An arginine on an exposed loop is the most distinctive residue of this site, offering a positive charge, hydrogen-bond donors and a long stem to pack against. It belongs to the target, a MqsA family antitoxin of a type II toxin-antitoxin system from Peptacetobacter hiranonis. The binder is a 71-residue minibinder.

Target sequence: MREVFCTECREFVKCNVEDREVRDELRGKEYTYIAEITTCPICGEEVYIGEIDDRNMKKLYEEYRKEEGILSTEEIREIPKMLGMSEIELSQRLGWEDDTLSRYCEGKTPSKRYSDMLRDLRENFVEYLNILENSKYLIR

Starting binder sequence: METFEVTDFKTDDDGDKWAKVKLPDGRILDVTVFDNGKVRVKLSANGKVLDIQYKPFVDEDVVLVEIVEKK

This is the structural model for those sequences.
């Protein structure tokens, strides 16, 4: 419990942070997770604390990643390295804005569509390398 | 308490709306509106994210944000 400023009451109040199961929609689908909820005991309004809100959003996106099969940040970081391209170059080749892939490499969670494009690219490249390795004795 | 009206949102490749505003004193105000209507507000100074409390009000393409900065 700590004192926080309630913008509705315009005073510092002692709030409890309570864990609650919540349902939130993200990108057209509903996800269930445990959120930390802070409410003002005087007026009942939710108090938004940046650090707590960041943790709640992280939990929501983690559930989204798990259910939709979104590549981890680490998996995404390896793709431009594997292809020998910069993040900007690969973003451009995918038809994305220049900084889109860089944002994913910094931890932004991609849409399912963009994650699937990256997954397909990685799998096709790995398959290509396997084909070359298996057939290099037949090239003449 | 500081109150900001944020308007010039850009939609990113994932469909999230965001606006990053450089304030006159050099602080950076970063507002994201997710497609579920939730709003995330960050305030930075000298590259460091400040500890804030905020209350957003969203009306179409306009977000009014009340911010209390913790020291």
């Amino acid at each position: 419990m700590r004192e926080v400023f309630c913008t509705e009451c315009r005073e510092f109040v002692k709030c409890n942070v309570e864990d609650r199961e919540v349902r939130d929609e993200l990108r057209g689908k509903e996800y269930t997770y445990i959120a930390e909820i802070t409410t003002c005991p005087i007026c009942g309004e939710e108090v938004y604390i940046g650090e707590i809100d960041d943790r709640n959003m992280k939990k929501l996106y983690e559930e989204y990643r798990k259910e939709e099969g979104i590549l981890s940040t680490e998996e995404i970081r390896e793709i431009p390295k594997m292809l020998g391209m910069s993040e900007i170059e690969l973003s451009q080749r995918l038809g994305w804005e220049d900084d889109t892939l860089s944002r994913y490499c910094e931890g932004k969670t991609p849409s399912k569509r963009y994650s699937d494009m990256l997954r397909d690219l990685r799998e096709n490249f790995v398959e290509y390398l396997n084909i070359l390795e298996n057939s290099k004795y037949l090239i003449r | 308490m500081e109150t900001f009206e944020v308007t010039d949102f850009k939609t990113d490749d994932d469909g999230d709306k965001w606006a990053k505003v450089k304030l006159p004193d050099g602080r950076i105000l970063d507002v994201t509106v997710f497609d579920n209507g939730k709003v995330r507000v960050k305030l930075s100074a000298n590259g460091k994210v400040l500890d804030i409390q905020y209350k957003p009000f969203v009306d179409e393409d306009v977000v009014l944000v009340e911010i209390v900065e913790k020291k």

All structures and outcomes described here are computed, and none has been measured.

The arginine is target Arg27, and the binder initially surrounds it with Asp14, Asp16 and Asp35. Binder Phe34 rests on Met57 and Tyr61 of a target helix, while the sixth binder strand forms backbone hydrogen bonds with target Tyr48 and Gly50. Each step alters the working design, meaning the best so far. Changes always refer to binder residues.

## Step 1: Positions 14 and 35

Changing Asp14 to Glu and Asp35 to Lys is predicted to leave binding about the same. Glu14 still lies against target Arg27 and Ser111, but lacks the aspartate's salt bridge to Lys108 and hydrogen bond to Tyr104. Lys35 lets go of Arg27. A new salt bridge from binder Lys10 to target Asp99 may compensate. The starting sequence remains the working design.

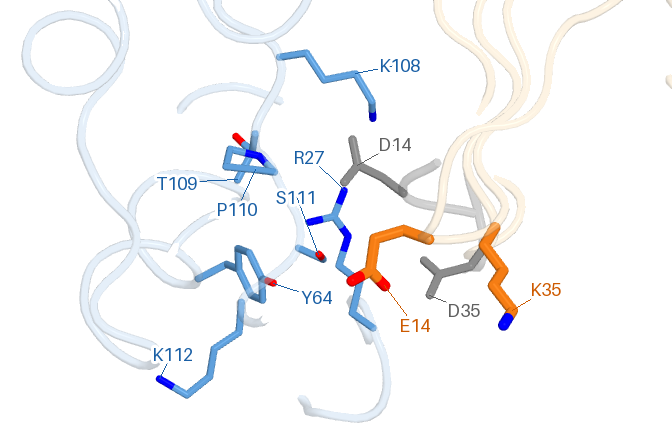
Asp14 to Glu and Asp35 to Lys near target Arg27, Lys108 and Ser111, with old side chains gray, new ones orange and target residues blue. Throughout, dashed lines are the polar contacts of just the one model drawn; some don't hold up in repeat predictions, and the text doesn't count them.

## Step 2: Positions 14 and 39

Asp14 to Tyr, with Val39 to Ala, is predicted to be harmless but brings no gain. The ring packs against target Arg27, Lys108, Pro110 and Ser111, and hydrogen bonds to Lys108 and the Thr109 backbone replace the old polar contacts. Position 39 only grazes target Asp53 either way. Neither change is kept, though position 14 appears not to need a charge.

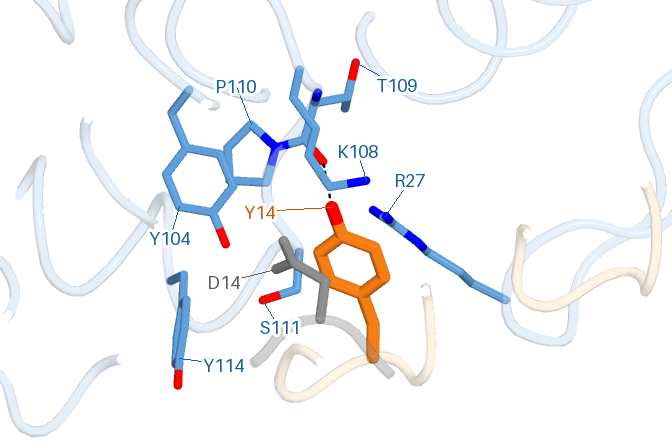
Asp14 to Tyr beside target Arg27, Lys108, Thr109 and Pro110.

## Step 3: Positions 14 and 70

Asp14 to Ile and Lys70 to Tyr are together expected to enhance affinity greatly. Ile14 gives up the salt bridge to target Lys108 and nestles among Arg27, Tyr61, Tyr64, Thr109, Pro110 and Ser111, with its backbone bonded to Arg27. Those rings and stems plausibly suit a branched hydrocarbon. Neighbouring binder Asp13 gains hydrogen bonds to target Tyr104 and Ser111.

Lys70 sat near the like charge of target Arg2, whereas Tyr70 packs against Val4 and bonds to the Phe5 backbone. Either change could account for the gain, and both enter the working design.

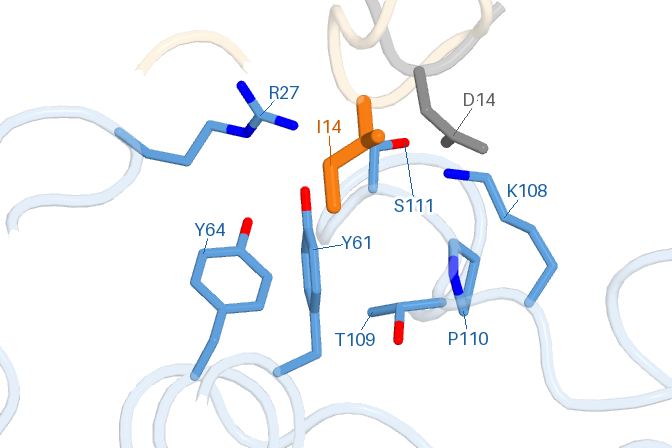
Asp14 to Ile among target Arg27, Tyr61, Tyr64 and Pro110.

## Step 4: Positions 30 and 40

Asp30 to Glu, paired with Arg40 to Gly, is predicted to improve binding by a wide margin. Asp30 had no stable partner, but the longer glutamate reaches target Arg103 to form a salt bridge. Gly40 surrenders the arginine's bridge to target Asp54 and only brushes Asp53. Trading one ion pair for another does not readily explain so large a gain. Both changes are carried forward.

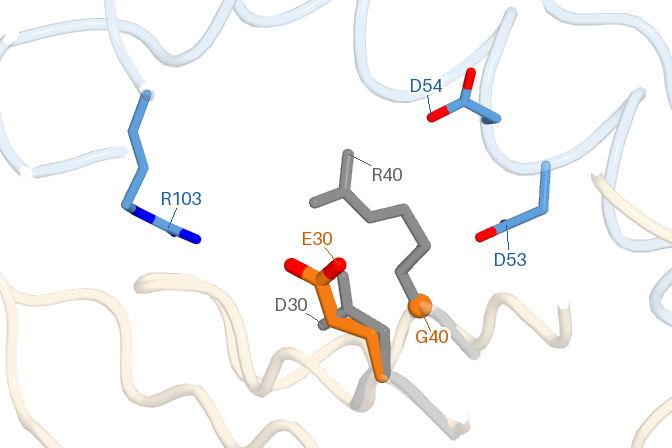
Arg40 to Gly and Asp30 to Glu, with target Asp53, Asp54 and Arg103.

## Step 5: Positions 39, 53 and 55

The combination of Val39 to Ile, Gln53 to Lys and Lys55 to His is predicted to be very harmful. Gln53 bonded to the target Phe5 backbone and packed against Phe5, Val47 and Ile49; lysine loses this hold, perhaps because its charge suits the nonpolar patch poorly. Positions 39 and 55 had little contact to lose. The backbone bond from binder Ile52 to target Gly50 also disappears, and the set is dropped.

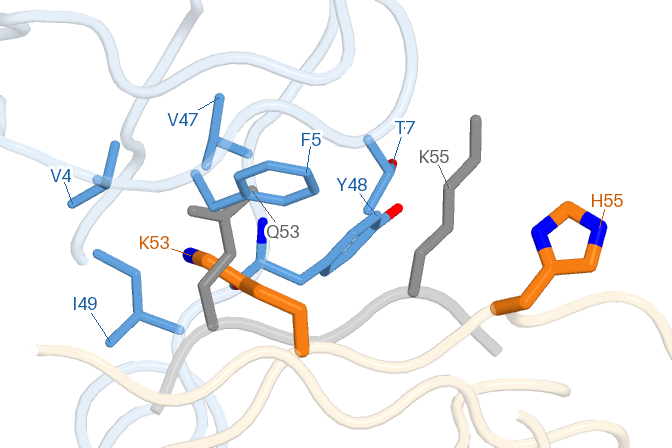
Gln53 to Lys and Lys55 to His near target Phe5, Thr7, Val47 and Ile49.

## Step 6: Positions 34, 35 and 45

Phe34 to Tyr, Asp35 to Glu and Ala45 to Asp are jointly predicted to improve binding. Tyr34 keeps the ring's seat on target Met57 and Tyr61. Glu35 retains the bond to the Arg27 backbone and extends its packing to Leu26, while position 45 stays clear of the target. The backbone of binder Asp13 now bonds to Arg27, and binder Asp16 packs against Tyr61. A closer fit around Arg27 may outweigh the loss of salt bridges from binder Glu30 and Lys42. All three changes are kept.

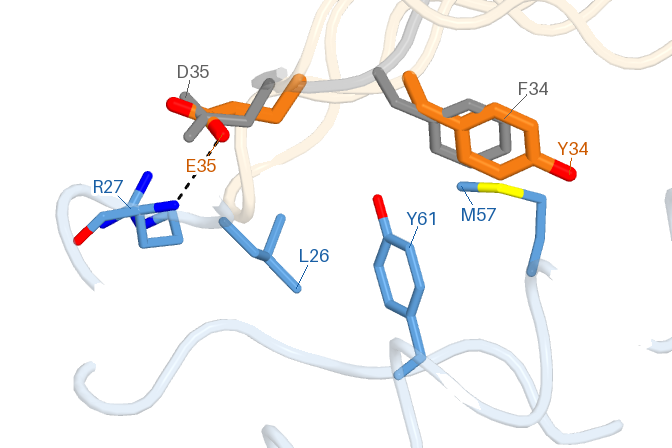
Asp35 to Glu and Phe34 to Tyr, with target Leu26, Arg27, Met57 and Tyr61.

## Step 7: Positions 30, 36 and 51

Changing Glu30 to Ala, Asn36 to Glu and Asp51 to Asn is expected to reduce affinity sharply. Glu36 brings a negative charge close to target Glu25, where the neutral amide made only light contact. Asn51 forfeits a salt bridge to target Arg2, and Ala30 loses a faint contact with Arg103 and Lys108. New salt bridges to Arg27 do not rescue the variant, which is set aside.

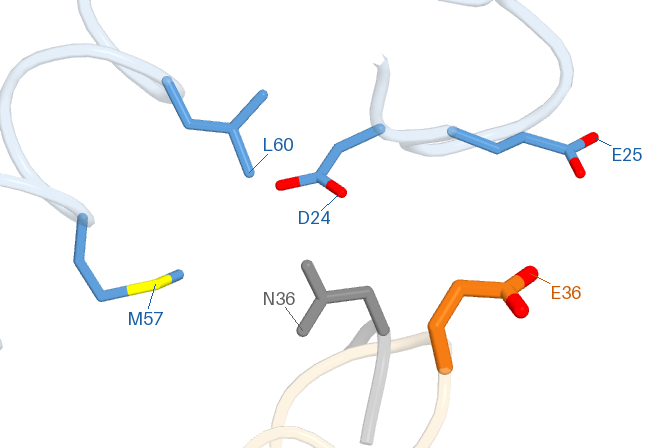
Asn36 to Glu near target Asp24, Glu25, Met57 and Leu60.

## Step 8: Positions 15 and 16

Gly15 to Thr with Asp16 to Met is predicted to impair binding severely. Met16 still packs against target Tyr61 but loses the aspartate's hydrogen bond to it. Thr15, like glycine, scarcely meets Arg27, yet the backbone bonds from binder Asp13 and Ile14 to that arginine vanish. A branched residue may distort a turn that glycine accommodates. Neither change is retained.

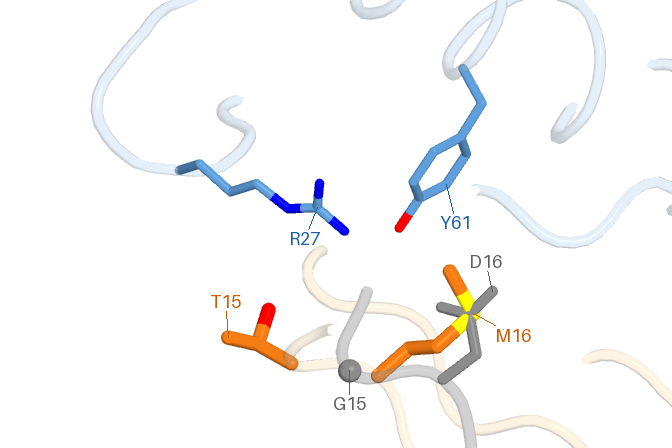
Asp16 to Met and Gly15 to Thr beside target Arg27 and Tyr61.

## Step 9: Positions 34 and 35

Tyr34 to Phe and Glu35 to Val are expected to reduce affinity. Either ring packs against target Met57 and Tyr61, so the clearer difference is at position 35: valine touches Leu26 but loses both the packing and the hydrogen bond with Arg27. Binder Tyr70 also loses its bond to the target Phe5 backbone. The working design stands.

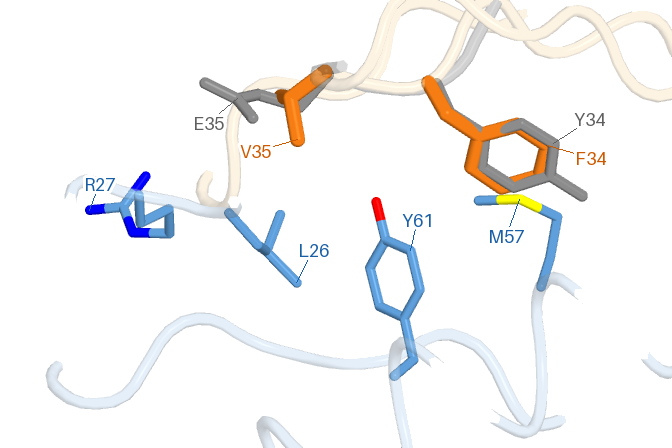
Glu35 to Val and Tyr34 to Phe, with target Leu26, Arg27, Met57 and Tyr61.

## Step 10: Positions 30, 51 and 54

A variant carrying Glu30 to Ala, Asp51 to His and Tyr54 to Ile is predicted to bind much less well. Ile54 still touches target Tyr48, but lacks the tyrosine's backbone pairing with it and its packing against Gly50. His51 exchanges the Arg2 salt bridge for a hydrogen bond to target Glu51, and Ala30 has no partner. The sixth strand seems to sit less securely, and the variant is discarded.

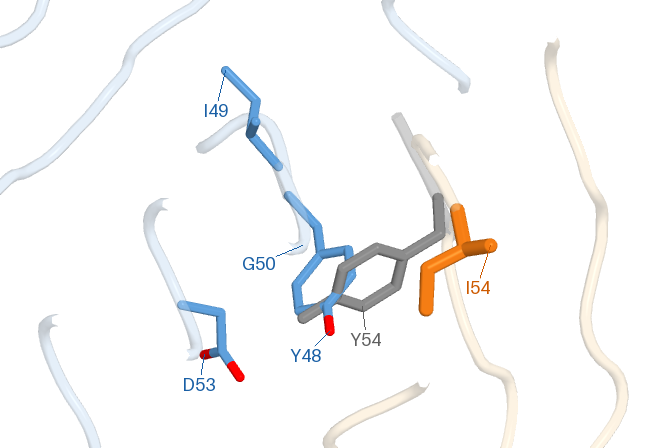
Tyr54 to Ile against target Tyr48, Ile49 and Gly50.

## Step 11: Positions 14, 18 and 45

Ile14 to Glu, Trp18 to Tyr and Asp45 to Lys are predicted to be strongly harmful together. Glu14 gains a salt bridge to target Arg27 but loses Tyr61 and Tyr64, suggesting that nonpolar packing matters more here than charge pairing. Tyr18 also gives up the tryptophan's contact with target Arg103, while position 45 remains uninvolved. None is adopted.

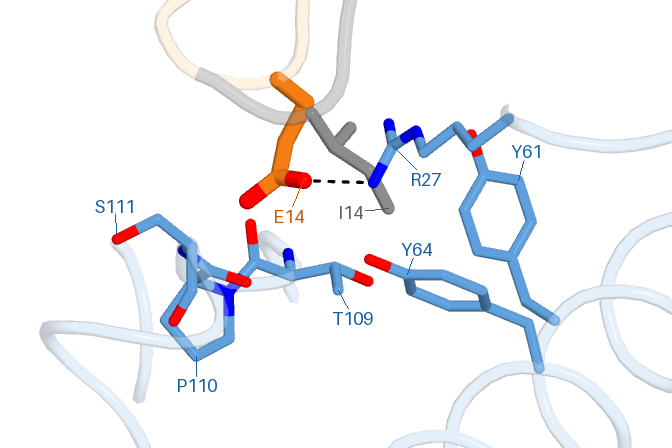
Ile14 to Glu among target Arg27, Tyr61, Tyr64 and Pro110.

## Step 12: Positions 16 and 36

Asp16 to Tyr plus Asn36 to Leu is expected to reduce affinity drastically. The binder can no longer be placed reliably, so its new contacts are unknown. A bulky ring might not fit where Asp16 bonded to target Tyr61, and leucine may be poorly matched to nearby Asp24 and Glu25. The pair is dropped.

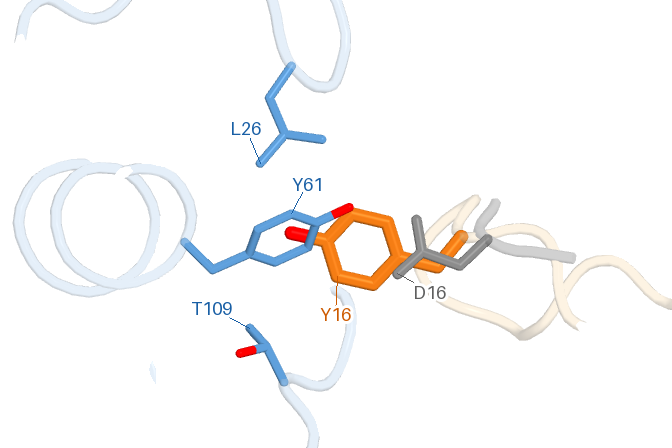
Asp16 to Tyr, laid onto the earlier design's pose, with target Leu26, Tyr61 and Thr109.

## Step 13: Positions 13, 52 and 66

With Asp13 to Arg, Ile52 to Val and Glu66 to Lys, binding is predicted to be greatly impaired, and no trustworthy arrangement emerges. Asp13 bonded to target Tyr104 and Ser111 and packed against Tyr114, a role for which a long cation seems ill suited. Ile52 paired with target Gly50 through its backbone, and Glu66 only grazed Thr7. The working design is unchanged.

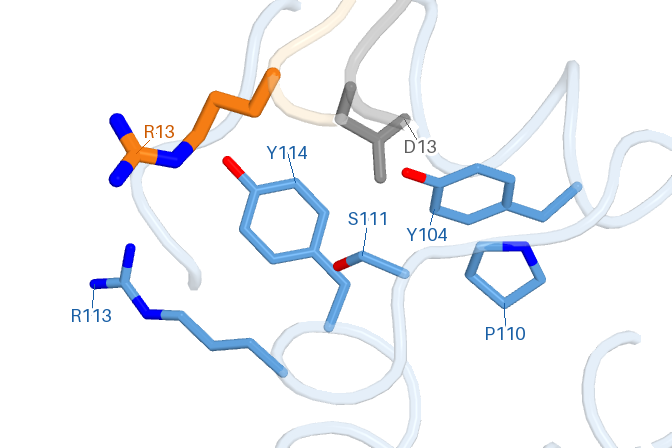
Asp13 to Arg near target Tyr104, Ser111, Arg113 and Tyr114.

## Step 14: Positions 13 and 70

Asp13 to Arg, now with Tyr70 to Lys, is predicted to be very harmful, again leaving the binder's position uncertain. The repetition casts suspicion on Arg13 without isolating it, since Lys70 removes the ring from target Val4 and restores a charge that earlier sat near Arg2. Both are discarded.

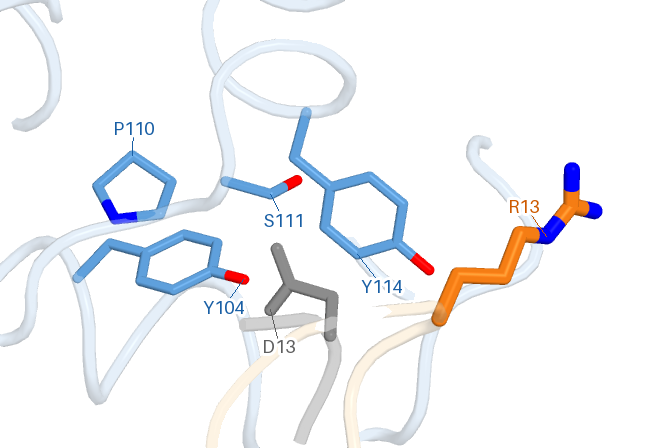
Asp13 to Arg beside target Tyr104, Pro110, Ser111 and Tyr114.

## Step 15: Positions 18 and 54

Trp18 to Val and Tyr54 to Leu are predicted to impair binding substantially. Val18 lacks the broad ring that lay against target Arg103. Leu54 only skims target Tyr48 and loses the backbone pairing, although binder Val41 picks up a bond to Tyr48. Binder contacts with Arg27 thin out as well. Both aromatic residues stay.

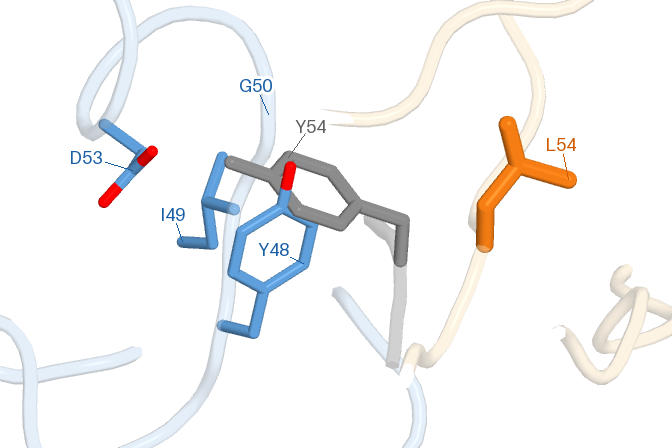
Tyr54 to Leu near target Tyr48, Ile49 and Gly50.

## Step 16: Positions 35 and 70

Changing Glu35 to Asp and Tyr70 to Arg is expected to reduce affinity considerably. Asp35 keeps the bond to the target Arg27 backbone and adds a salt bridge, but no longer reaches Leu26. Arg70 replaces contacts with target Val4 and Phe5 with a positive charge near Arg2, a likely source of repulsion. Neither is carried forward.

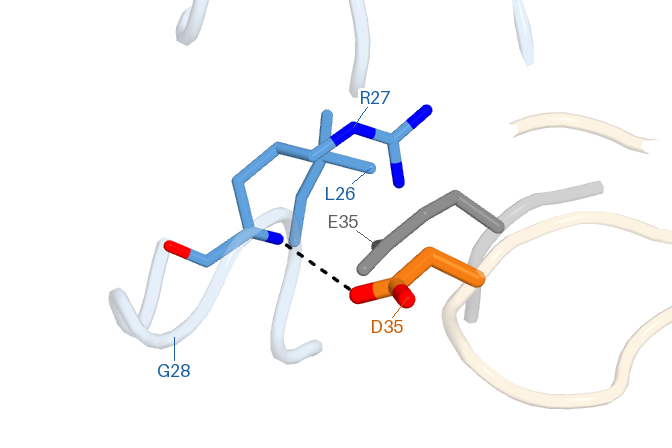
Glu35 to Asp beside target Leu26, Arg27 and Gly28.

## Step 17: Positions 30, 36 and 38

Glu30 to Asp, Asn36 to Val and Lys38 to Glu are predicted to be highly harmful, and the complex cannot be modelled with confidence. Lys38 formed a salt bridge with target Asp24 and packed against Met57, so reversing its charge could turn attraction into repulsion. Positions 30 and 36 made only light contacts, but may share the blame. The set is dropped.

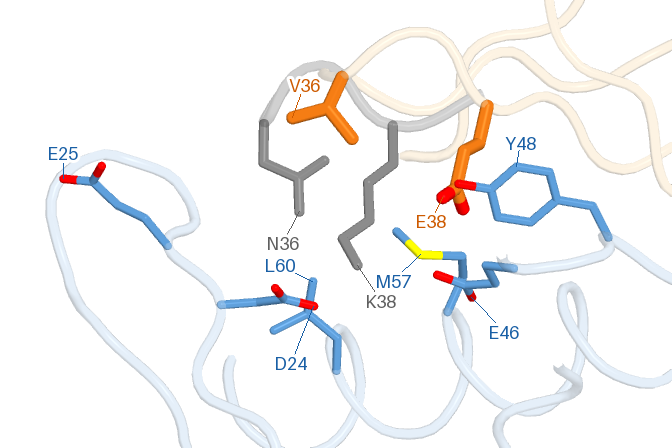
Asn36 to Val and Lys38 to Glu, laid onto the earlier design's pose, near target Asp24, Glu25 and Met57.

## Step 18: Positions 54, 56 and 66

Tyr54 to Phe, Pro56 to Arg and Glu66 to Pro are together predicted to impair binding markedly. Phe54 packs against target Tyr48 but loses the backbone pairing and the Gly50 contact, so a ring alone does not guarantee the fit. Arg56 abandons the proline's contact with Tyr48. Pro66 only brushes target Phe12 and may disturb its own strand, as proline lacks a backbone donor. None is kept.

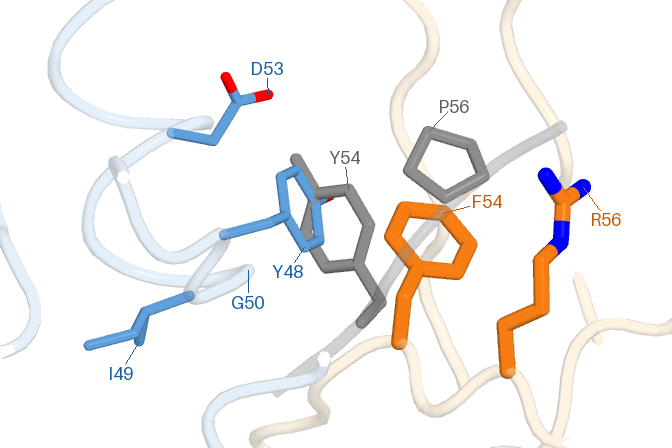
Tyr54 to Phe and Pro56 to Arg near target Tyr48, Ile49 and Gly50.

## What the target wants

The best design is that of step 6, predicted to bind far better than the start, with a confidently modelled interface. It carries Ile14, Glu30, Tyr34, Glu35, Gly40, Asp45 and Tyr70.

Final binder sequence: METFEVTDFKTDDIGDKWAKVKLPDGRILEVTVYENGKVGVKLSDNGKVLDIQYKPFVDEDVVLVEIVEYK

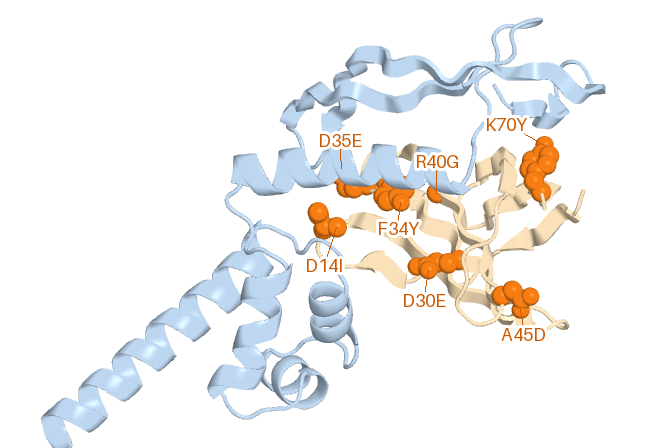
The whole final complex, with the target pale blue, the binder pale orange and side chains that differ from the start as orange spheres.

Because every step combines changes, individual preferences remain inferences. Around target Arg27, the predictions favor close packing and hydrogen bonds involving backbone over added salt bridges. The binder does best with a short acceptor at Asp13, a branched nonpolar residue at 14 reaching target Tyr61 and Tyr64, glycine at 15 and a small acid at 16. They also favor an aromatic ring at 34 over target Met57 and Tyr61, a glutamate at 35 long enough to reach Leu26, and tryptophan at 18 against Arg103.

Along the sixth strand, they favor backbone pairing through binder Ile52 and Tyr54, supported by Gln53 and Pro56, with Tyr70 nearby on target Val4 and Phe5. Binder Lys38 and Asp51 complement target Asp24 and Arg2, and neutral Asn36 sits beside Glu25. The predictions argue against positive charge at binder positions 13, 53 and 70, negative charge at 36 and 38, larger residues at 15 and 16, and changes that loosen the pairing with target Tyr48 and Gly50.